Side-chain preferences of a nanobody designed against a HicA family toxin

A binder at this site must cover exposed hydrocarbon while accommodating the acidic and polar groups around it, on a surface built from helices, strands and loops. The target is a type II toxin-antitoxin system HicA family toxin from Oscillatoriales, and the binder is a nanobody (VHH). All structures and binding outcomes here come from computation, not experiment.

Target sequence: MPTSGFYKLPELDLSDIAIEDVINYVTNHGWKPSKNHSSHLLIFDGPVDNYGEPIRLVLPTNHNYTDAELRMTEAIDLLANVEERDHQEILESLKEIQKQYVSN

Starting binder sequence: EVQLVESGGGLVQPGGSLRLSCTASGMDNVIMAMGWYRQAPGNQRELAATIDLMEGPKYADSVKGRFTISRDKNTVYLQMNSLKPEDTAVYYCHLALADDWDDVEEYWGQGTQVTVSS

Predicted structure:
Amino acid sequence: MPTSGFYKLPELDLSDIAIEDVINYVTNHGWKPSKNHSSHLLIFDGPVDNYGEPIRLVLPTNHNYTDAELRMTEAIDLLANVEERDHQEILESLKEIQKQYVSN
Amino acid sequence: EVQLVESGGGLVQPGGSLRLSCTASGMDNVIMAMGWYRQAPGNQRELAATIDLMEGPKYADSVKGRFTISRDKNTVYLQMNSLKPEDTAVYYCHLALADDWDDVEEYWGQGTQVTVSS
Repeated sequence: MPTSGFYKLPELDLSDIAIEDVINYVTNHGWKPSKNHSSHLLIFDGPVDNYGEPIRLVLPTNHNYTDAELRMTEAIDLLANVEERDHQEILESLKEIQKQYVSN
Repeated sequence: EVQLVESGGGLVQPGGSLRLSCTASGMDNVIMAMGWYRQAPGNQRELAATIDLMEGPKYADSVKGRFTISRDKNTVYLQMNSLKPEDTAVYYCHLALADDWDDVEEYWGQGTQVTVSS
């Protein structure tokens, strides 16, 4: 993808981020499971875009899939753009979700 | 493949406490839920407590206020306080893995005995 439409994802450190953290995050932020089905993917519907269509966030269902890291990066990038927040802020919020799972 | 290793059962007097744990291994799928079902002699297996990734903890009415479920990654814990003789049962770890919203695979542990008696 050339020019200003040159599609380039950020390089993110995902070593401390589980797929479950993102699921919990988006669930707590109003995203809903999508009715659209695709094997090996969990798809969420979020806020509507300028055309009235729900923005979709796609997550892998398995940490070892060859595309898992790419899909996680794409999901976090989407969240940053939708929420108009820095990627690092999203990552920090995801790490706080982990702390909420550890009870007792 | 997928393995569930349960621990923490045993014999305790009424009013006592036990802490069950269950660790899932041998898979890399998203864990949608982990929890505990129990089966007393002569009864059907029933939910005791579960923790769902999206909906949080859920408890059978008979254990509310006495049992607390929690999860740390691949391990689920059940803190059982104020135990009663009617809590005597085999407690089975339950694991739910997702492939998509409509395709959930369930796994069960071999069970750990909890006996509450004087």

Numbering runs sequentially along each chain and follows no antibody scheme. In the starting model, the binder's CDR1 lies against target Ile19, Glu20, Ile23 and the loop from Thr61 to Asn64. CDR2 rests on the helix bearing target Ile23, and CDR3 reaches target Pro33, Leu42 and Phe44. Each variant is made from, and compared with, the best design so far, called the template.

Variant 1. Adding I31N to the binder should make binding much weaker. In the template, Ile31 of CDR1 hydrogen-bonds through its backbone to target Glu20, whereas the variant has no reliable pose. Asparagine could form the same backbone bond, so the contacts do not explain the loss. A small polar side chain may support the loop poorly. The template is retained.

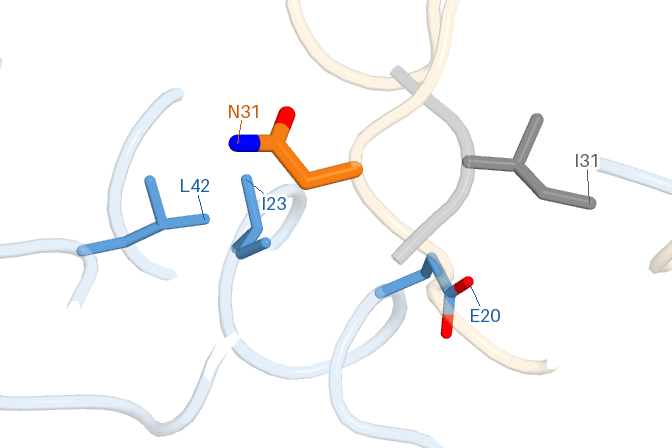
I31N, laid onto the template's pose near target Glu20, Ile23 and Leu42, with the old side chain gray, the new one orange and target residues blue. These views use one predicted model apiece and draw its polar contacts as dashes; the text counts only contacts that most of the models share.

Variant 2. The pair I31H and D100N is expected to weaken the complex. His31 keeps the backbone bond to target Glu20, and Asn100 in CDR3, like the aspartate before it, only grazes the target around Ser38 to Leu42. Binder Val30 gains packing on target Leu42, but CDR2 loses both the Leu53 backbone bond to target Asn24 and the Met54 contact with target Ile23. A looser hold on the helix may be responsible, although neither mutation can be singled out. Both are dropped.

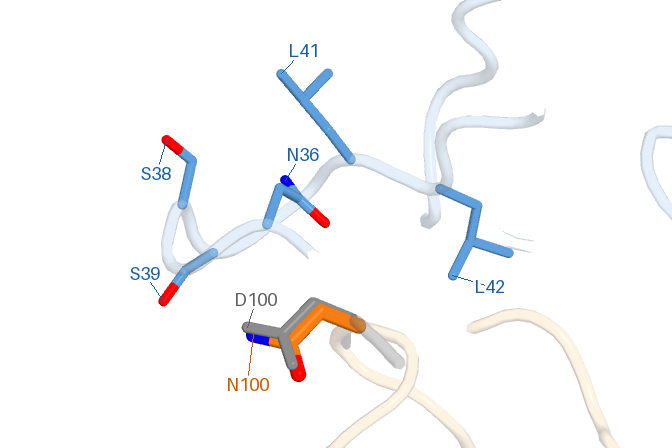
D100N beside target Asn36, Ser38, Ser39, Leu41 and Leu42.

Variant 3. Scoring D100Y suggests far poorer binding. Binder Asp100 lies at the rim of the interface, brushing target Ser38, Ser39, Leu41, Leu42 and Thr61, and with tyrosine there the complex cannot be modelled with confidence. The position may lack room for an aromatic ring. The template is unchanged.

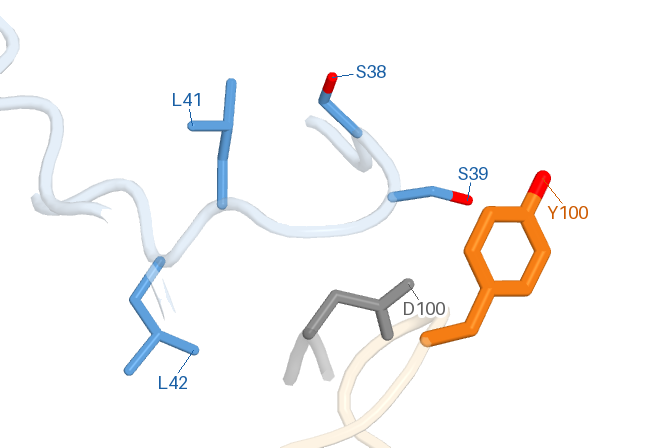
D100Y, laid onto the template's pose near target Ser38, Ser39, Leu41 and Leu42.

Variant 4. With D28G in place, the binder is predicted to outperform the template. Asp28 in CDR1 packs against target Asn64 and hydrogen-bonds to it. Glycine gives up these contacts but keeps the backbone pairing with target His63. Elsewhere, binder Val30 gains target Leu42 and binder Leu53 loses its bond to target Asn24. Glycine may let CDR1 settle into a shape that is worth more than the lost side-chain contacts. This variant becomes the template.

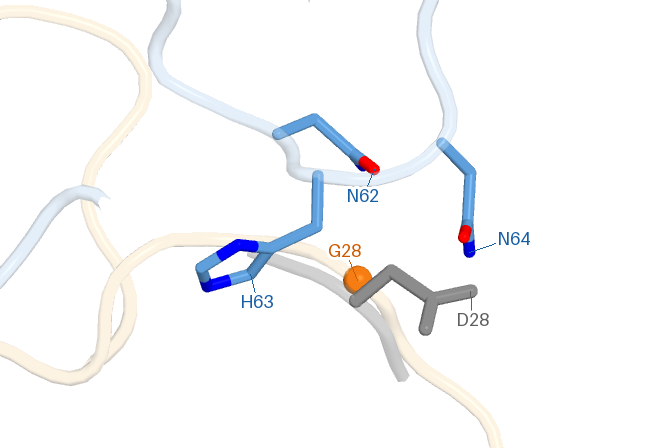
D28G beside target Asn62, His63 and Asn64.

Variant 5. When introduced into this binder, M54E is predicted to impair binding severely. Met54 in CDR2 lies across target Ile23, Thr27, Pro33 and Phe44, and the glutamate variant yields no dependable pose. That patch is largely nonpolar, so a carboxylate would probably shed water there without finding a compensating partner. Met54 stays.

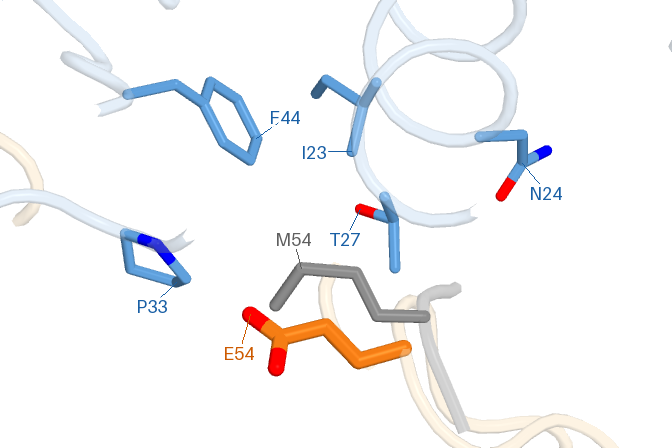
M54E, laid onto the template's pose near target Ile23, Asn24, Thr27, Pro33 and Phe44.

Variant 6. Adding D52I should make binding tighter. Neither aspartate nor isoleucine at this CDR2 position touches the target consistently, but nearby Met54 gains a backbone hydrogen bond to target Asn24. The benefit appears indirect, perhaps from a better-seated loop or from removing a negative charge as the binder approaches the acidic target Glu20. D52I is carried forward.

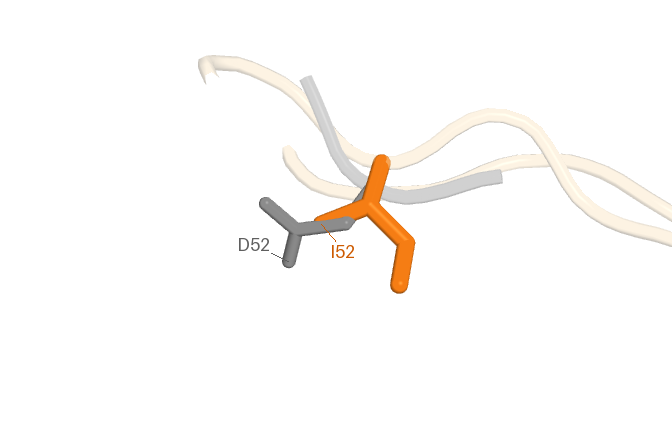
D52I, with no target residue close enough to be drawn.

Variant 7. Together, A96Q and W101L in CDR3 are expected to weaken the complex greatly. Position 96 has no lasting target contact in either form. Trp101 packs against target Pro33, Leu42 and Phe44 and hydrogen-bonds to the backbone of target Ile43, and leucine keeps none of this. Binder Asn29, Val30 and Met54 also lose contacts, while binder Pro57 gains one with target Tyr101. Losing the broad indole ring and its NH donor is the likely cause, although the two mutations are not tested separately. Neither is kept.

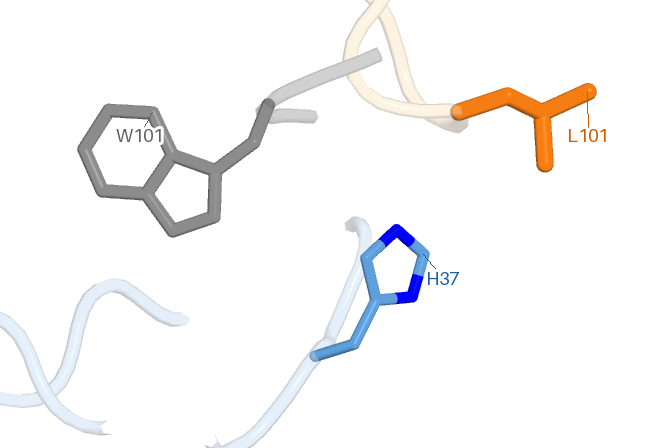
W101L near target His37, with the old binder laid onto the new pose.

Variant 8. Scoring I31L with M54Y suggests much poorer binding. The template has the Ile31 backbone bond to target Glu20 and the Met54 contacts spanning target Ile23 to Phe44, but the variant has no trustworthy pose to compare. A rigid tyrosine ring may fit badly where flexible methionine adapts, though this pair alone cannot assign the blame. The template stands.

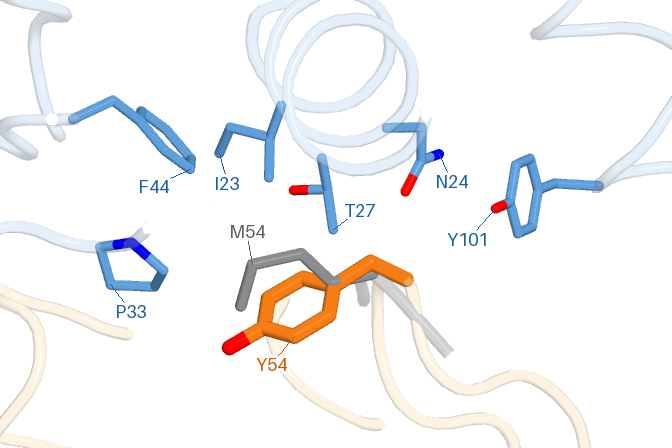
M54Y near target Ile23, Asn24, Thr27, Pro33, Phe44 and Tyr101.

Variant 9. With G28S in place, the binder is predicted to fall far short of the template. Serine keeps glycine's backbone pairing with target His63, adds hydrogen bonds to target Asn62 and Asn64, and packs against Asn64. These additions do not account for the result. Since aspartate also ranks below glycine, the loop may need a backbone conformation that any side chain hinders. Gly28 is retained.

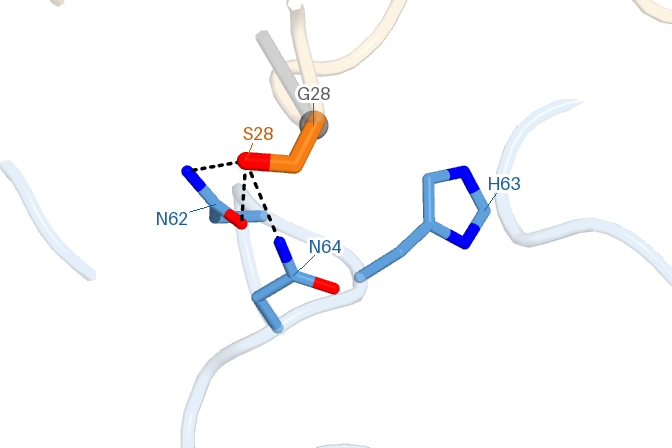
G28S beside target Asn62, His63 and Asn64.

Variant 10. When introduced into this binder, Y59L has essentially no predicted effect on binding. Tyr59 in CDR2 makes no regular target contact, and leucine only skims target Ser103. Binder Ile51 now packs on target Tyr101, while binder Pro57 packs on target Ser103 and framework Ile69 pairs with the Ser103 backbone. These contacts near the target's C-terminus bring no net modelled gain, and the mutation is not adopted.

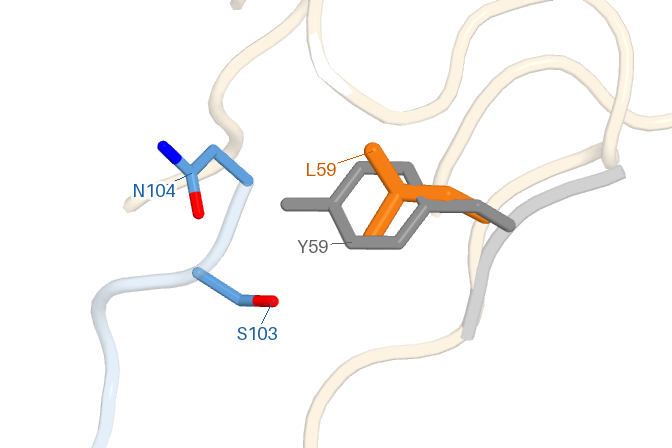
Y59L near target Ser103 and Asn104.

Variant 11. Adding I31L and A98V should make binding little different. Leu31 keeps the backbone bond to target Glu20 and also packs against it. In CDR3, Ala98 only just reaches target Thr61, whereas valine packs on target Leu42. Binder Asn29 gains a bond to the target Thr61 backbone and binder Trp101 reaches target Ile23, but binder Asp99 loses its backbone pairing with target His40. Gains and losses may cancel, and the template is unchanged. Because Leu31 is tolerated here, M54Y becomes the likelier cause of the result in variant 8.

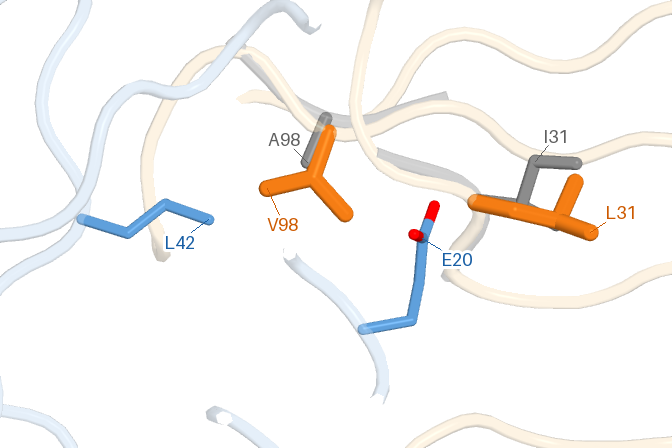
I31L and A98V beside target Glu20 and Leu42.

Variant 12. L53R is expected to weaken the complex sharply. Leu53 in CDR2 packs against target Glu20 and Ile23, and the arginine variant finds no convincing pose. Arginine could in principle pair with Glu20, but the position seems to require a compact nonpolar side chain that fits against the helix. Leu53 stays.

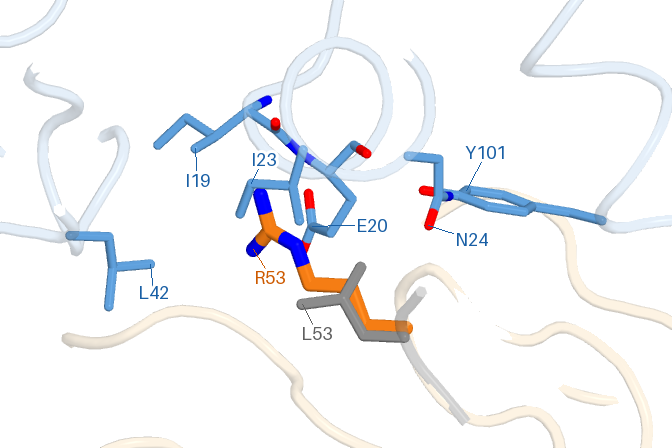
L53R, laid onto the template's pose near target Ile19, Glu20, Ile23, Asn24, Leu42 and Tyr101.

Variant 13. Scoring L53P with D100S suggests poorer binding. Pro53 still packs on target Glu20 and gains a backbone bond to target Asn24, but it no longer covers target Ile23. Ser100, like aspartate, touches the target only lightly. Binder Asn29 and Asp99 gain contacts, while binder Met54 loses target Phe44. Reduced nonpolar packing by CDR2 plausibly outweighs the new bonds, but neither mutation is isolated. The pair is discarded.

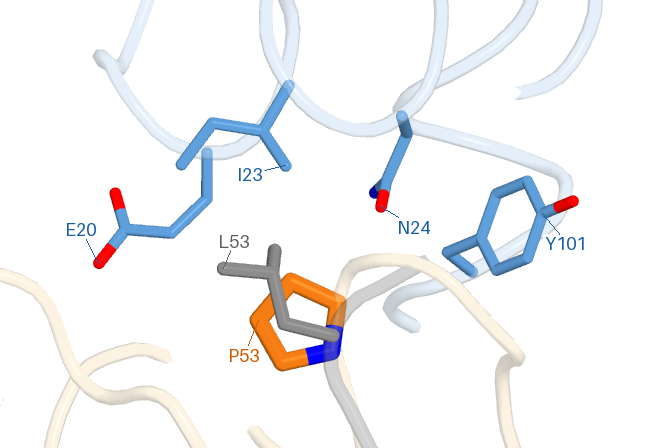
L53P near target Glu20, Ile23, Asn24 and Tyr101.

Variant 14. With Y59L and A98L in place, the binder is predicted to outperform the template. Leu59 again skims target Ser103, and binder Ile51 again reaches target Tyr101. Leu98 packs on target Leu42, replacing alanine's marginal contact with target Thr61. Binder Val30 gives up Leu42, and binder Asp99 loses its hydrogen bonds to target His40. Y59L alone is neutral on this same template, which points to A98L, either by itself or in combination. Leucine may cover Leu42 more fully than alanine or valine can. Both mutations enter the template.

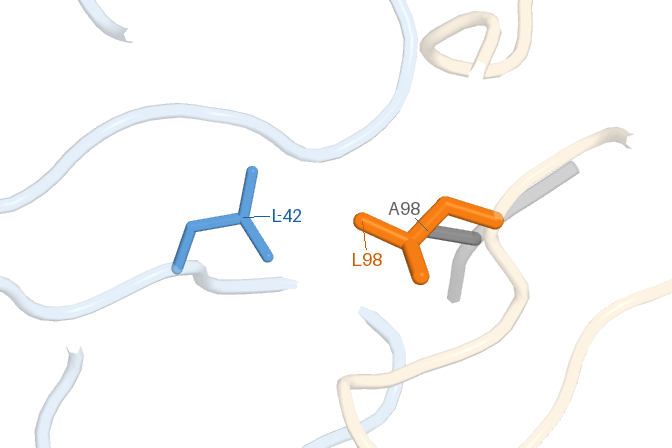
A98L beside target Leu42.

Variant 15. When introduced together, D99L and D100S are predicted to improve binding. Asp99 by now only brushes target Ser39, and Asp100 has no persistent contact. Their replacements also touch lightly, Leu99 at target Ser39 and Thr61, and Ser100 at target Leu42. Binder Trp101 regains its hydrogen bond to the target Ile43 backbone. Removing poorly partnered charges may help CDR3 seat the tryptophan, although the credit cannot be divided. This variant becomes the template.

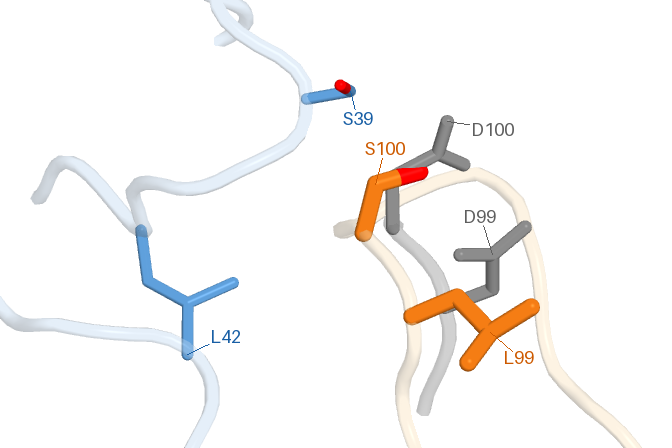
D99L and D100S near target Ser39 and Leu42.

Variant 16. Adding L53M should make binding much weaker. Methionine packs on target Glu20 and Ile23 as leucine does, but contacts are lost elsewhere: binder Val30 with target Ile23, the binder Ile31 backbone with target Glu20, and binder Ile69 with the target Ser103 backbone. The longer, unbranched side chain may shift the binder on the helix, so nonpolar character alone appears insufficient. The template is retained.

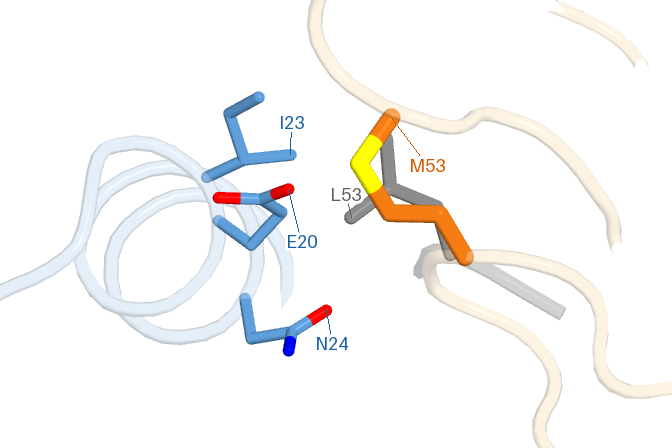
L53M beside target Glu20, Ile23 and Asn24.

Variant 17. The pair L98M and S100E is expected to weaken the complex. Met98 preserves the packing on target Leu42, while Glu100 trades serine's light contact with Leu42 for packing on target Ser39. Binder Lys73 gains a salt bridge with target Asp16. However, binder Asn29 loses its bond to target Asn62, binder Val30 leaves target Ile23, and binder Trp101 loses its bond to target Ile43. Returning an acid to CDR3 may unsettle the loop, but the methionine could also contribute. Neither mutation is adopted.

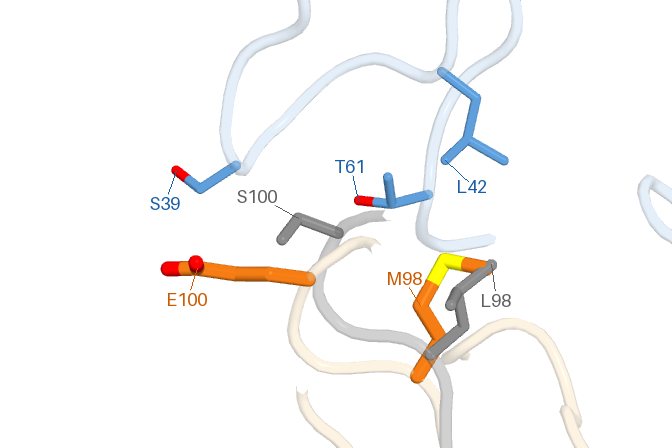
L98M and S100E near target Ser39, Leu42 and Thr61.

The best design overall is variant 15, which carries D28G, D52I, Y59L, A98L, D99L and D100S. It is predicted to bind far better than the starting design, and its interface is modelled with confidence.

Final binder sequence: EVQLVESGGGLVQPGGSLRLSCTASGMGNVIMAMGWYRQAPGNQRELAATIILMEGPKLADSVKGRFTISRDKNTVYLQMNSLKPEDTAVYYCHLALLLSWDDVEEYWGQGTQVTVSS

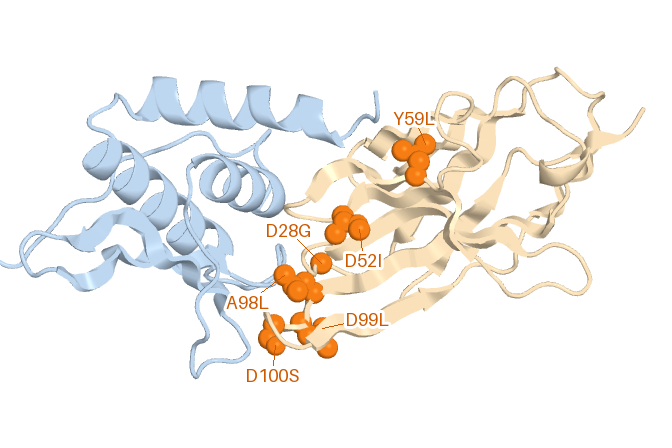
The final complex, with the target pale blue, the binder pale orange and the side chains that differ from the start shown as orange spheres.

The predictions favor a binder that covers the target's nonpolar surface with well-fitted side chains. Binder Val30 and Leu53 lie on the helix at target Glu20 and Ile23, and Met54 bridges from that helix to target Pro33 and Phe44. Leu98 covers target Leu42, while Trp101 spans target Pro33, Leu42 and Phe44 and bonds to the Ile43 backbone. Around this core, CDR1 pairs its backbone with target Thr61 and His63, and the framework pairs with target Tyr101 and Ser103. Framework Arg71, which is never varied, forms a salt bridge with target Glu20.

At the other binder positions, the models prefer glycine at 28, isoleucine or leucine at 31, isoleucine over aspartate at 52, and uncharged residues at 99 and 100, with a small one at 100. They disfavor a charge at 53 or 54, tyrosine at 100 and probably at 54, and, on evidence from a paired mutation, the loss of Trp101. Even a conservative replacement of Leu53 is costly in the model. Extra hydrogen bonds or salt bridges at the rim are not enough to improve predicted binding when the loops and the nonpolar core fit less well.